User: Which surface of the flagellar assembly factor FliW from Cohnella does this nanobody cover?

Target: MLNGFNDRVFHFKGSVLGFDQFDDFKFFAAEENPSFGYLESVEDPSVGFVAVSPFHFFSGYQFEIEEKVKDELKLVKPEEVLVLSIIHVKNPFTESTVNLMAPLIINVTNNQGRQMILTQPSMYGTKEKLLVPSSKEGGEDAC

Starting nanobody: DVQLVESGGGLVQPGGSLRLSCAASESIARYLFLAWYRQGPGEQRELVAVIIGRDITSYADSVKGRFTISRDNAKNMVYLLMSNLRPEDTAVYYCNRLGATPWGQGTQVTVSS

Here is the predicted structure of the unmutated complex.
């Protein structure tokens, strides 16, 4: 549940691909859907991206965190880890995709994070579909 | 519980324009997703437009280039500016927090010659 991380500033030190000139992002949890959040650059508030906790949408999603990443982020225990996946918002929104190949790894005890590229990408892609159509709740509902 | 009340619908000729408004009973600044849906006669409700955070927007293919969603957090308002309206845009339009219940009453838009 991402609500506990609302208003935190995560420190990525330029490691987020496509946003390498931005070090720090403020996190906003989506109150209406706690699997979603928004990361807004502290340096330039006009810059930001949408992210999800991938485990809600991809129940088999798993990977090993590289030792160099654990050392860099000072990760000691599994419960210190927050994983977020960047959403590529599409038109229409129902075609939006999730980058499961390059998760954001965050140590919640010190708010240090980085984007890590998975070494075995054949299981996960950069454009995994976020939404599966459902007719039970009025169709095009996202989240 | 925030309540979202839609207004601004009406009868308009093809090619015309209309601005829908959605008034919230409390601050919308805390909501990441705000959206407009529509439901035509005998149809399922479809997502028309979504605004995410300050200015990230997405539109259904059928309205892209003709409709504009916006939000004004200071006034607790969500808007849908509709231009170049077509008969197939006839529907009840709903403002909603993406994936949230309950739905409002909606506002009827009718496009007819």
């Amino acid at each position: 549940m991402l609500n506990g991380f609302n208003d935190r500033v995560f420190h990525f030190k330029g490691s987020v691909l496509g946003f390498d000139q931005f070090d720090d992002f403020k996190f906003f949890a989506a109150e209406e859907n706690p699997s979603f959040g928004y990361l807004e650059s502290v340096e330039d508030p006009s810059v930001g991206f949408v992210a999800v906790s991938p485990f809600h949408f991809f129940s088999g999603y798993q990977f090993e965190i590289e030792e160099k990443v654990k050392d860099e982020l000072k990760l000691v225990k599994p419960e210190e880890v927050l994983v977020l996946s960047i959403i590529h918002v599409k038109n229409p929104f129902t075609e939006s995709t999730v980058n499961l190949m390059a998760p954001l790894i965050i140590n919640v005890t010190n708010n240090q994070g980085r984007q890590m590229i998975l070494t075995q990408p054949s299981m996960y892609g950069t454009k995994e579909k976020l939404l599966v159509p459902s007719s039970k709740e009025g169709g095009e509902d996202a989240c | 519980d925030v309540q979202l009340v839609e207004s601004g619908g009406g009868l308009v000729q093809p090619g015309g324009s209309l601005r829908l408004s959605c008034a919230a009973s409390e601050s919308i600044a805390r909501y990441l997703f705000l959206a407009w849906y529509r439901q035509g006669p005998g149809e399922q409700r479809e997502l028309v437009a979504v605004i995410i955070g300050r200015d990230i927007t997405s539109y259904a293919d059928s309205v892209k280039g003709r409709f504009t969603i916006s939000r004004d957090n200071a006034k607790n308002m969500v808007y849908l500016l509709m231009s170049n309206l077509r008969p197939e845009d006839t529907a009840v339009y709903y403002c909603n927090r993406l994936g949230a219940t309950p739905w409002g009453q909606g506002t009827q838009v009718t496009v007819s010659s």

Model: It covers a largely hydrophobic patch of strands and loops, including target F36, Y38, V89 and F93, with acidic E31 and E32 alongside. Numbering runs sequentially along each chain, without an antibody scheme. All structures and binding effects here are computed, and none has been tested experimentally.

User: Is the binder's F33->W variant predicted to bind better or worse than the starting design?

Model: Far worse, by prediction. Binder F33, in CDR1, rests against target E32, F36 and F93, and its backbone hydrogen-bonds to E32. Tryptophan yields no reliable binding pose, perhaps because its larger ring does not fit.

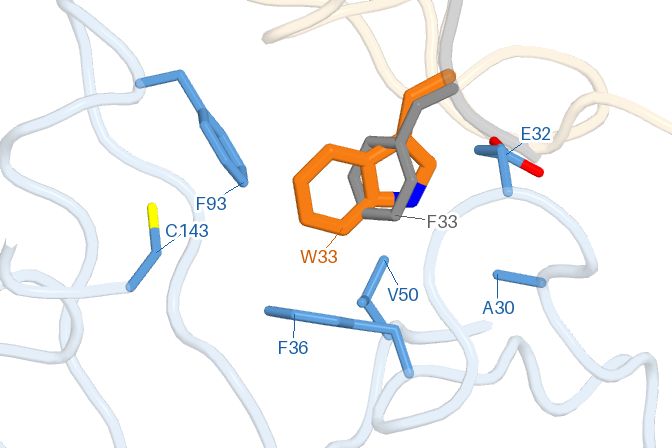
F33->W near target E32, F36 and F93, with the old side chain gray, the new one orange and target residues blue. The close-ups each come from a single predicted structure, whose polar contacts are dashed; the text goes by what most predictions agree on, which may be fewer bonds.

User: Is F33->H with Y59->F bad news for binding?

Model: Yes, the prediction is very bad news. Histidine puts a polar ring among the target's phenylalanines, while binder Y59, in CDR2, originally bonds to target N91 through its backbone. The variant's placement is uncertain, and the mutations' effects cannot be separated.

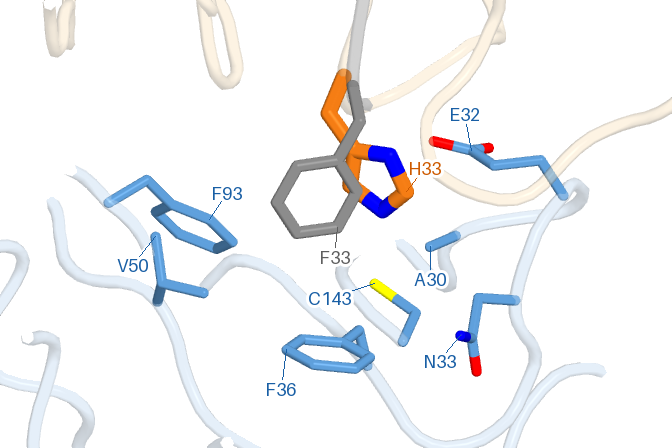
F33->H laid onto the earlier pose, near target F36 and F93.

User: Is F33->M predicted to bind less well than the running best?

Model: Yes, weaker binding is predicted, though the drop is milder than with tryptophan. No dependable pose emerges. Methionine stays hydrophobic but may be a poor substitute for a flat ring against target F36 and F93.

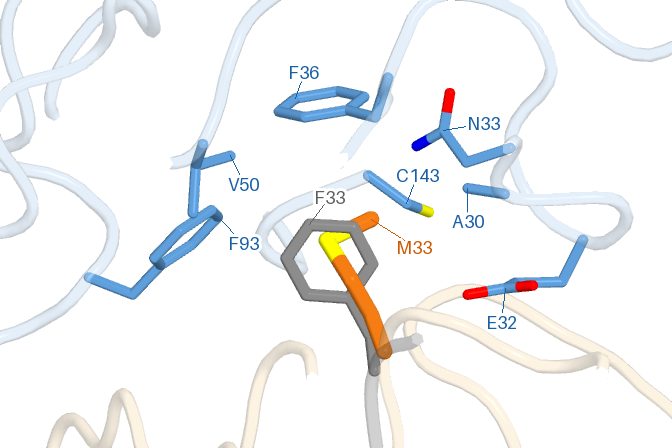
F33->M beside target E32, F36 and F93.

User: Is the combination of I52->W, R97->K and L98->D neutral for binding?

Model: No, it is predicted to be highly detrimental. Binder I52, in CDR2, and L98, in CDR3, both touch target F93, while binder R97 grazes target E32. The new contacts are unresolved; extra bulk or a negative charge beside that ring could be responsible.

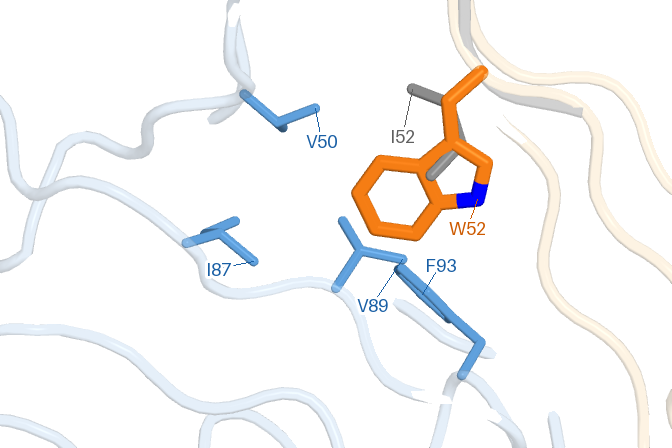
I52->W laid onto the earlier pose, near target V50, V89 and F93.

User: Were the binder to carry L32->M, S58->L and R97->Y, how would it fare?

Model: Far worse than the running best, the prediction suggests, with no settled pose. Binder L32 lies against target A30, G37 and Y38, and binder S58 hydrogen-bonds to target N91 and the backbone of K90 and F93. Leucine lacks the hydroxyl for those bonds, though any of the mutations may contribute.

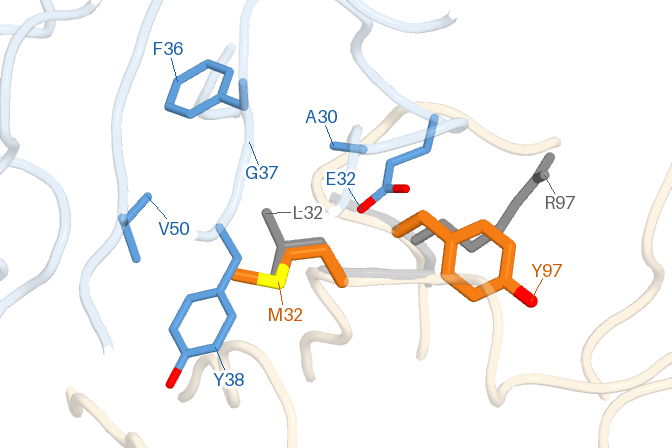
L32->M and R97->Y laid onto the earlier pose, near target A30, E32 and Y38.

User: Would R30->Y with R54->T be expected to bind better or worse than the running best?

Model: Much worse, as modelled. Binder R30, in CDR1, forms a salt bridge with target E31, and binder R54, in CDR2, hydrogen-bonds to the backbone of target P45. The variant cannot be placed reliably, possibly because this acidic surface favors long, positive side chains.

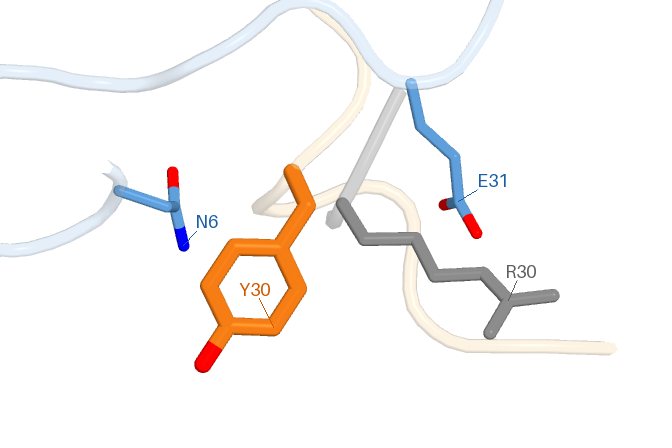
R30->Y near target N6 and E31.

User: Are F33->L, I52->F and S58->K together bad news for binding?

Model: Yes, a large loss is predicted. All three original binder residues touch target F93, so the mutations remove a ring, add bulk and replace a small hydroxyl around one side chain. Without a trustworthy pose, their individual roles stay unclear.

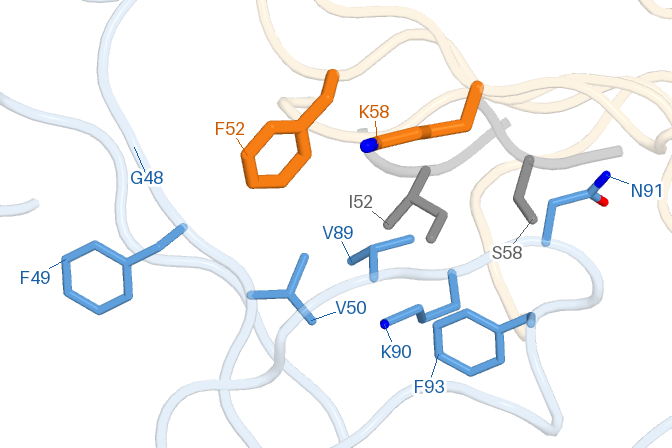
S58->K and I52->F near target V89, K90, N91 and F93.

User: Is weaker binding predicted for L32->N?

Model: Yes, far weaker binding is predicted. This CDR1 leucine covers target A30, G37 and Y38, whereas asparagine gives no convincing pose. Its shorter, polar side chain probably cannot replace that hydrophobic packing.

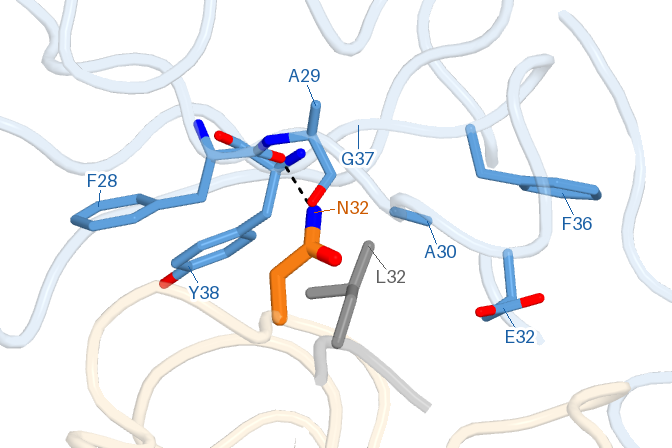
L32->N beside target A30, G37 and Y38.

User: Is F33->Y a neutral change?

Model: No, it is computed to be strongly detrimental, leaving the pose undetermined. Only a hydroxyl is added to the ring that meets target F36 and F93. Alongside the tryptophan and methionine results, this suggests a snug site suited to a plain phenyl ring.

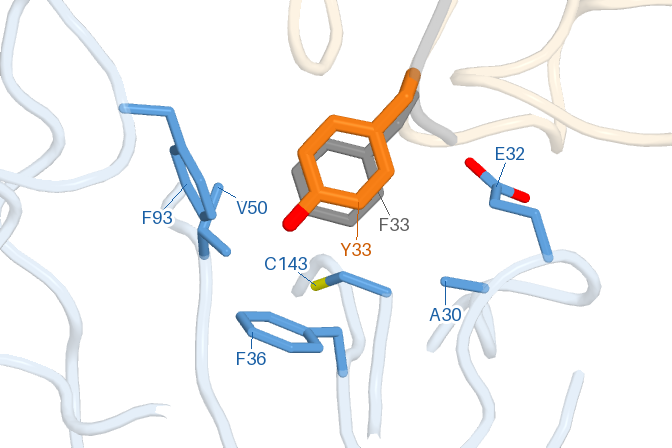
F33->Y near target F36, V50 and F93.

User: Were F33->Y joined by R97->I and L98->T, how would the binder fare?

Model: It is expected to fare far worse than the running best. The CDR3 mutations fail to rescue tyrosine, and no clear pose appears. Threonine also offers target F93 less hydrophobic surface than leucine does.

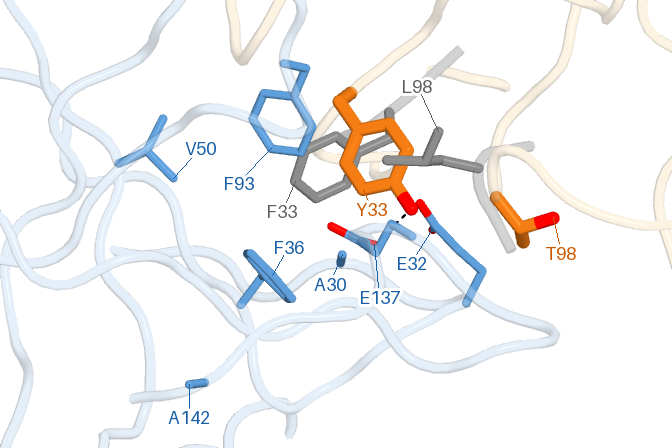
F33->Y and L98->T near target E32, F36 and F93.

User: Is a variant with R97->K, L98->A and G99->E expected to bind better or worse?

Model: Worse, by prediction. Alanine trims the binder's contact with target F93, and glutamate adds charge where glycine has no lasting contact. Lost packing or repulsion from target E32 is plausible, but the pose is too uncertain to tell.

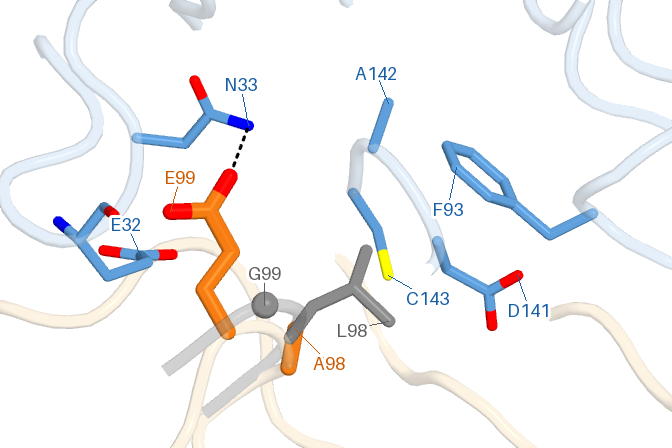
G99->E and L98->A near target E32, N33 and F93.

User: Is G99->W bad news for binding?

Model: No, the prediction is good news, and this becomes the running best. Where glycine makes no consistent contact, the CDR3 tryptophan reaches target N33, F36, F93, V132 and P133. Covering more of this hydrophobic patch apparently outweighs the lost hydrogen bond between binder S58 and target N91.

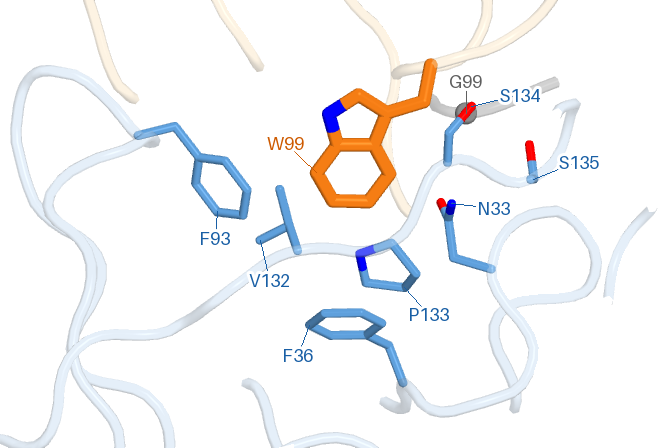
G99->W among target N33, F36, F93, V132 and P133.

User: Would adding Y31->V and T101->Q be expected to weaken binding?

Model: No, better binding is predicted, and both carry forward. Binder Y31 leans on target E32, while valine only brushes E31 and E32. Binder Q101 reaches target E137, where threonine has no steady partner. Binder R30 also gains a salt bridge to target D7, packing against F28 and a backbone hydrogen bond with E31. The smaller valine may let CDR1 settle closer, but neither mutation is isolated.

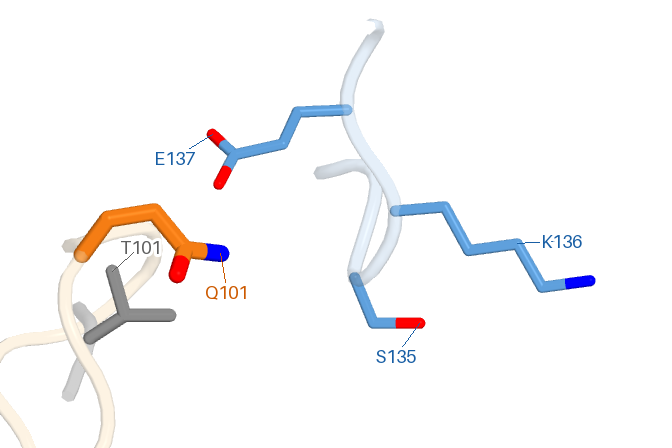
T101->Q near target S135, K136 and E137.

User: Is I52->Y neutral as far as binding goes?

Model: No, it is predicted to be very detrimental. In the running best, binder I52 touches target V50, V89 and F93; tyrosine keeps the valines but loses F93. Binder I56 also loses target V89, and binder R30 and L32 lose target F28. Although binder F33 gains target V50, the bulky ring seems to disturb the wider fit.

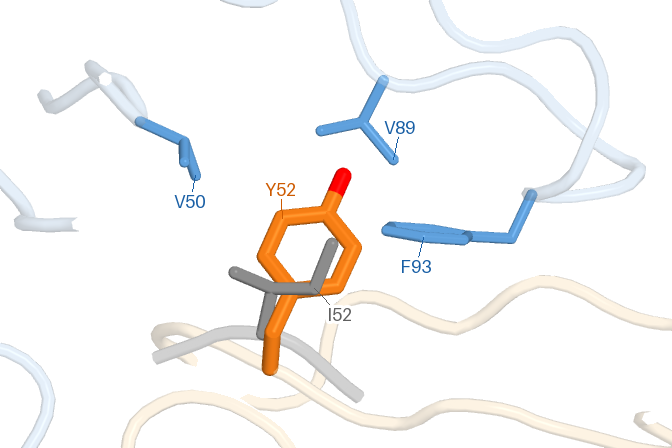
I52->Y beside target V50, V89 and F93.

User: Were the binder to carry A100->G, how would it fare?

Model: On par with the running best, by prediction, so alanine stays. Neither residue at this CDR3 position holds a contact with the target, which probably explains why the methyl group matters little.

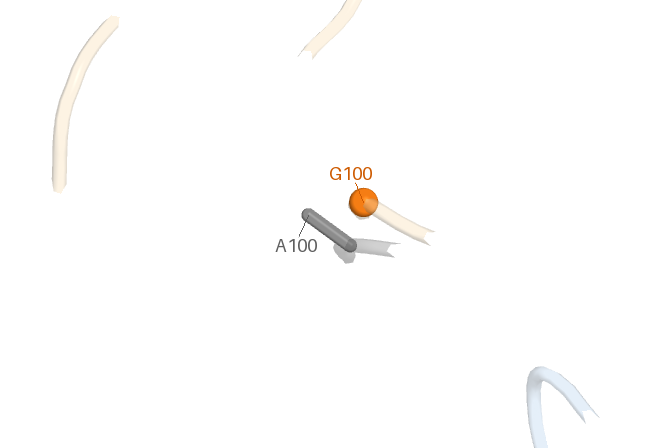
A100->G, with no target residue close enough to draw.

User: Is F33->Y with Y59->F predicted to bind better or worse than the running best?

Model: Far worse, as computed, with no credible pose. Binder F33 now sits against target A30, E32, F36 and F93, while binder Y59 bonds to target N91. The earlier loss with F33->Y alone makes it the likelier cause.

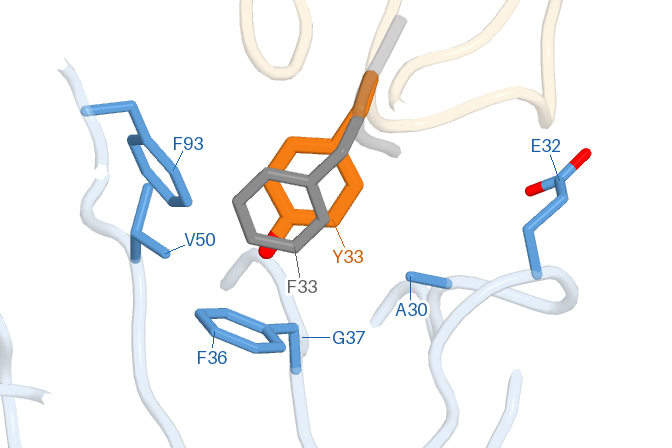
F33->Y near target A30, E32, F36 and F93.

User: Are S27->T, V31->F and F33->S bad news for binding?

Model: Yes, much weaker binding is predicted, and the new contacts cannot be established. Binder S27 and V31 only skim the target's acidic edge around E31. Serine removes the ring facing target F36 and F93, a plausible cause, though these CDR1 mutations come together.

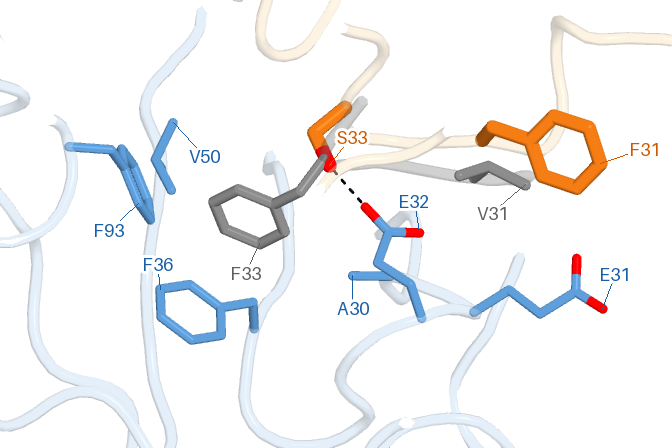
F33->S and V31->F near target E31, E32, F36 and F93.

User: Is the variant with G53->A, Y59->F and Q101->T predicted to bind less well than the running best?

Model: No, better binding is expected, and all three are kept. In CDR2, alanine meets target Y38, where glycine has no stable contact. Binder F59 retains the hydrogen bond to target N91, which uses the binder's backbone and needs no hydroxyl. Restoring binder T101 gives up target E137, and binder W99 loses target P133. The added methyl may explain the gain, but this trial does not isolate it.

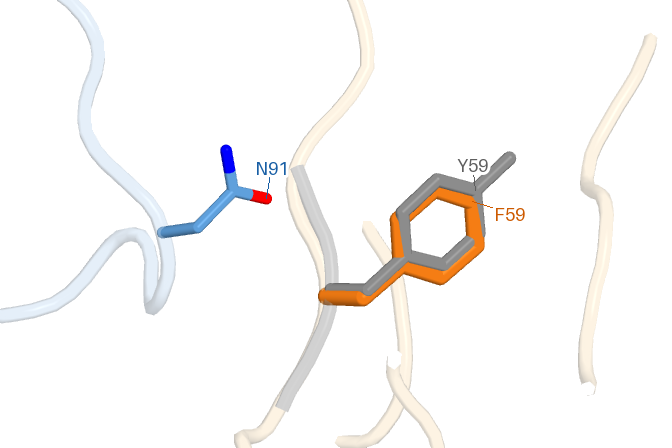
Y59->F beside target N91.

User: Which design is best overall?

Model: The one carrying Y31->V, G53->A, Y59->F and G99->W, which is predicted to bind far better than the start, with a confidently modelled interface.

Its sequence: DVQLVESGGGLVQPGGSLRLSCAASESIARVLFLAWYRQGPGEQRELVAVIIARDITSFADSVKGRFTISRDNAKNMVYLLMSNLRPEDTAVYYCNRLWATPWGQGTQVTVSS

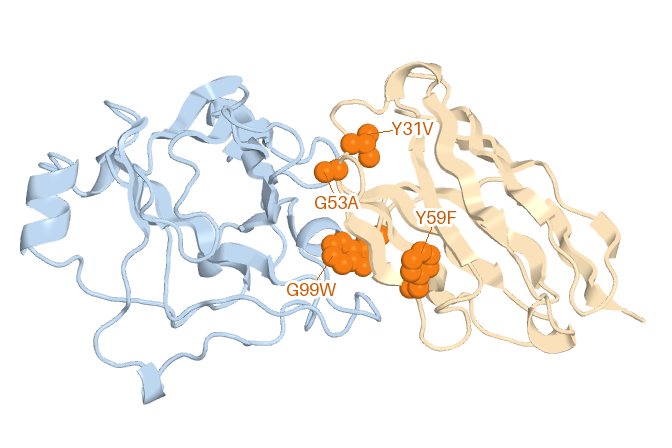
The whole final complex, with the target pale blue, the binder pale orange and side chains that differ from the start as orange spheres.

User: What does this target want from a binder?

Model: The predictions favor closely fitted hydrophobic side chains. Binder F33, V50, I52, L98 and W99 surround target F93, with binder F33 and W99 also covering target F36. Binder L32, A53 and I56 meet target Y38. Single mutations best support leucine at binder position 32, phenylalanine at 33, isoleucine at 52 and tryptophan at 99.

Around that core, the favored design pairs binder R30 and R54 with target D7 and E40, and uses the small hydroxyl of binder S58 to reach the target backbone, although these positions change only in combinations.

The predictions argue against replacing binder F33, even with tyrosine, making position 32 polar, or putting an aromatic ring at 52. More tentatively, they discourage removing those arginines, enlarging binder S58, or making binder L98 small or polar.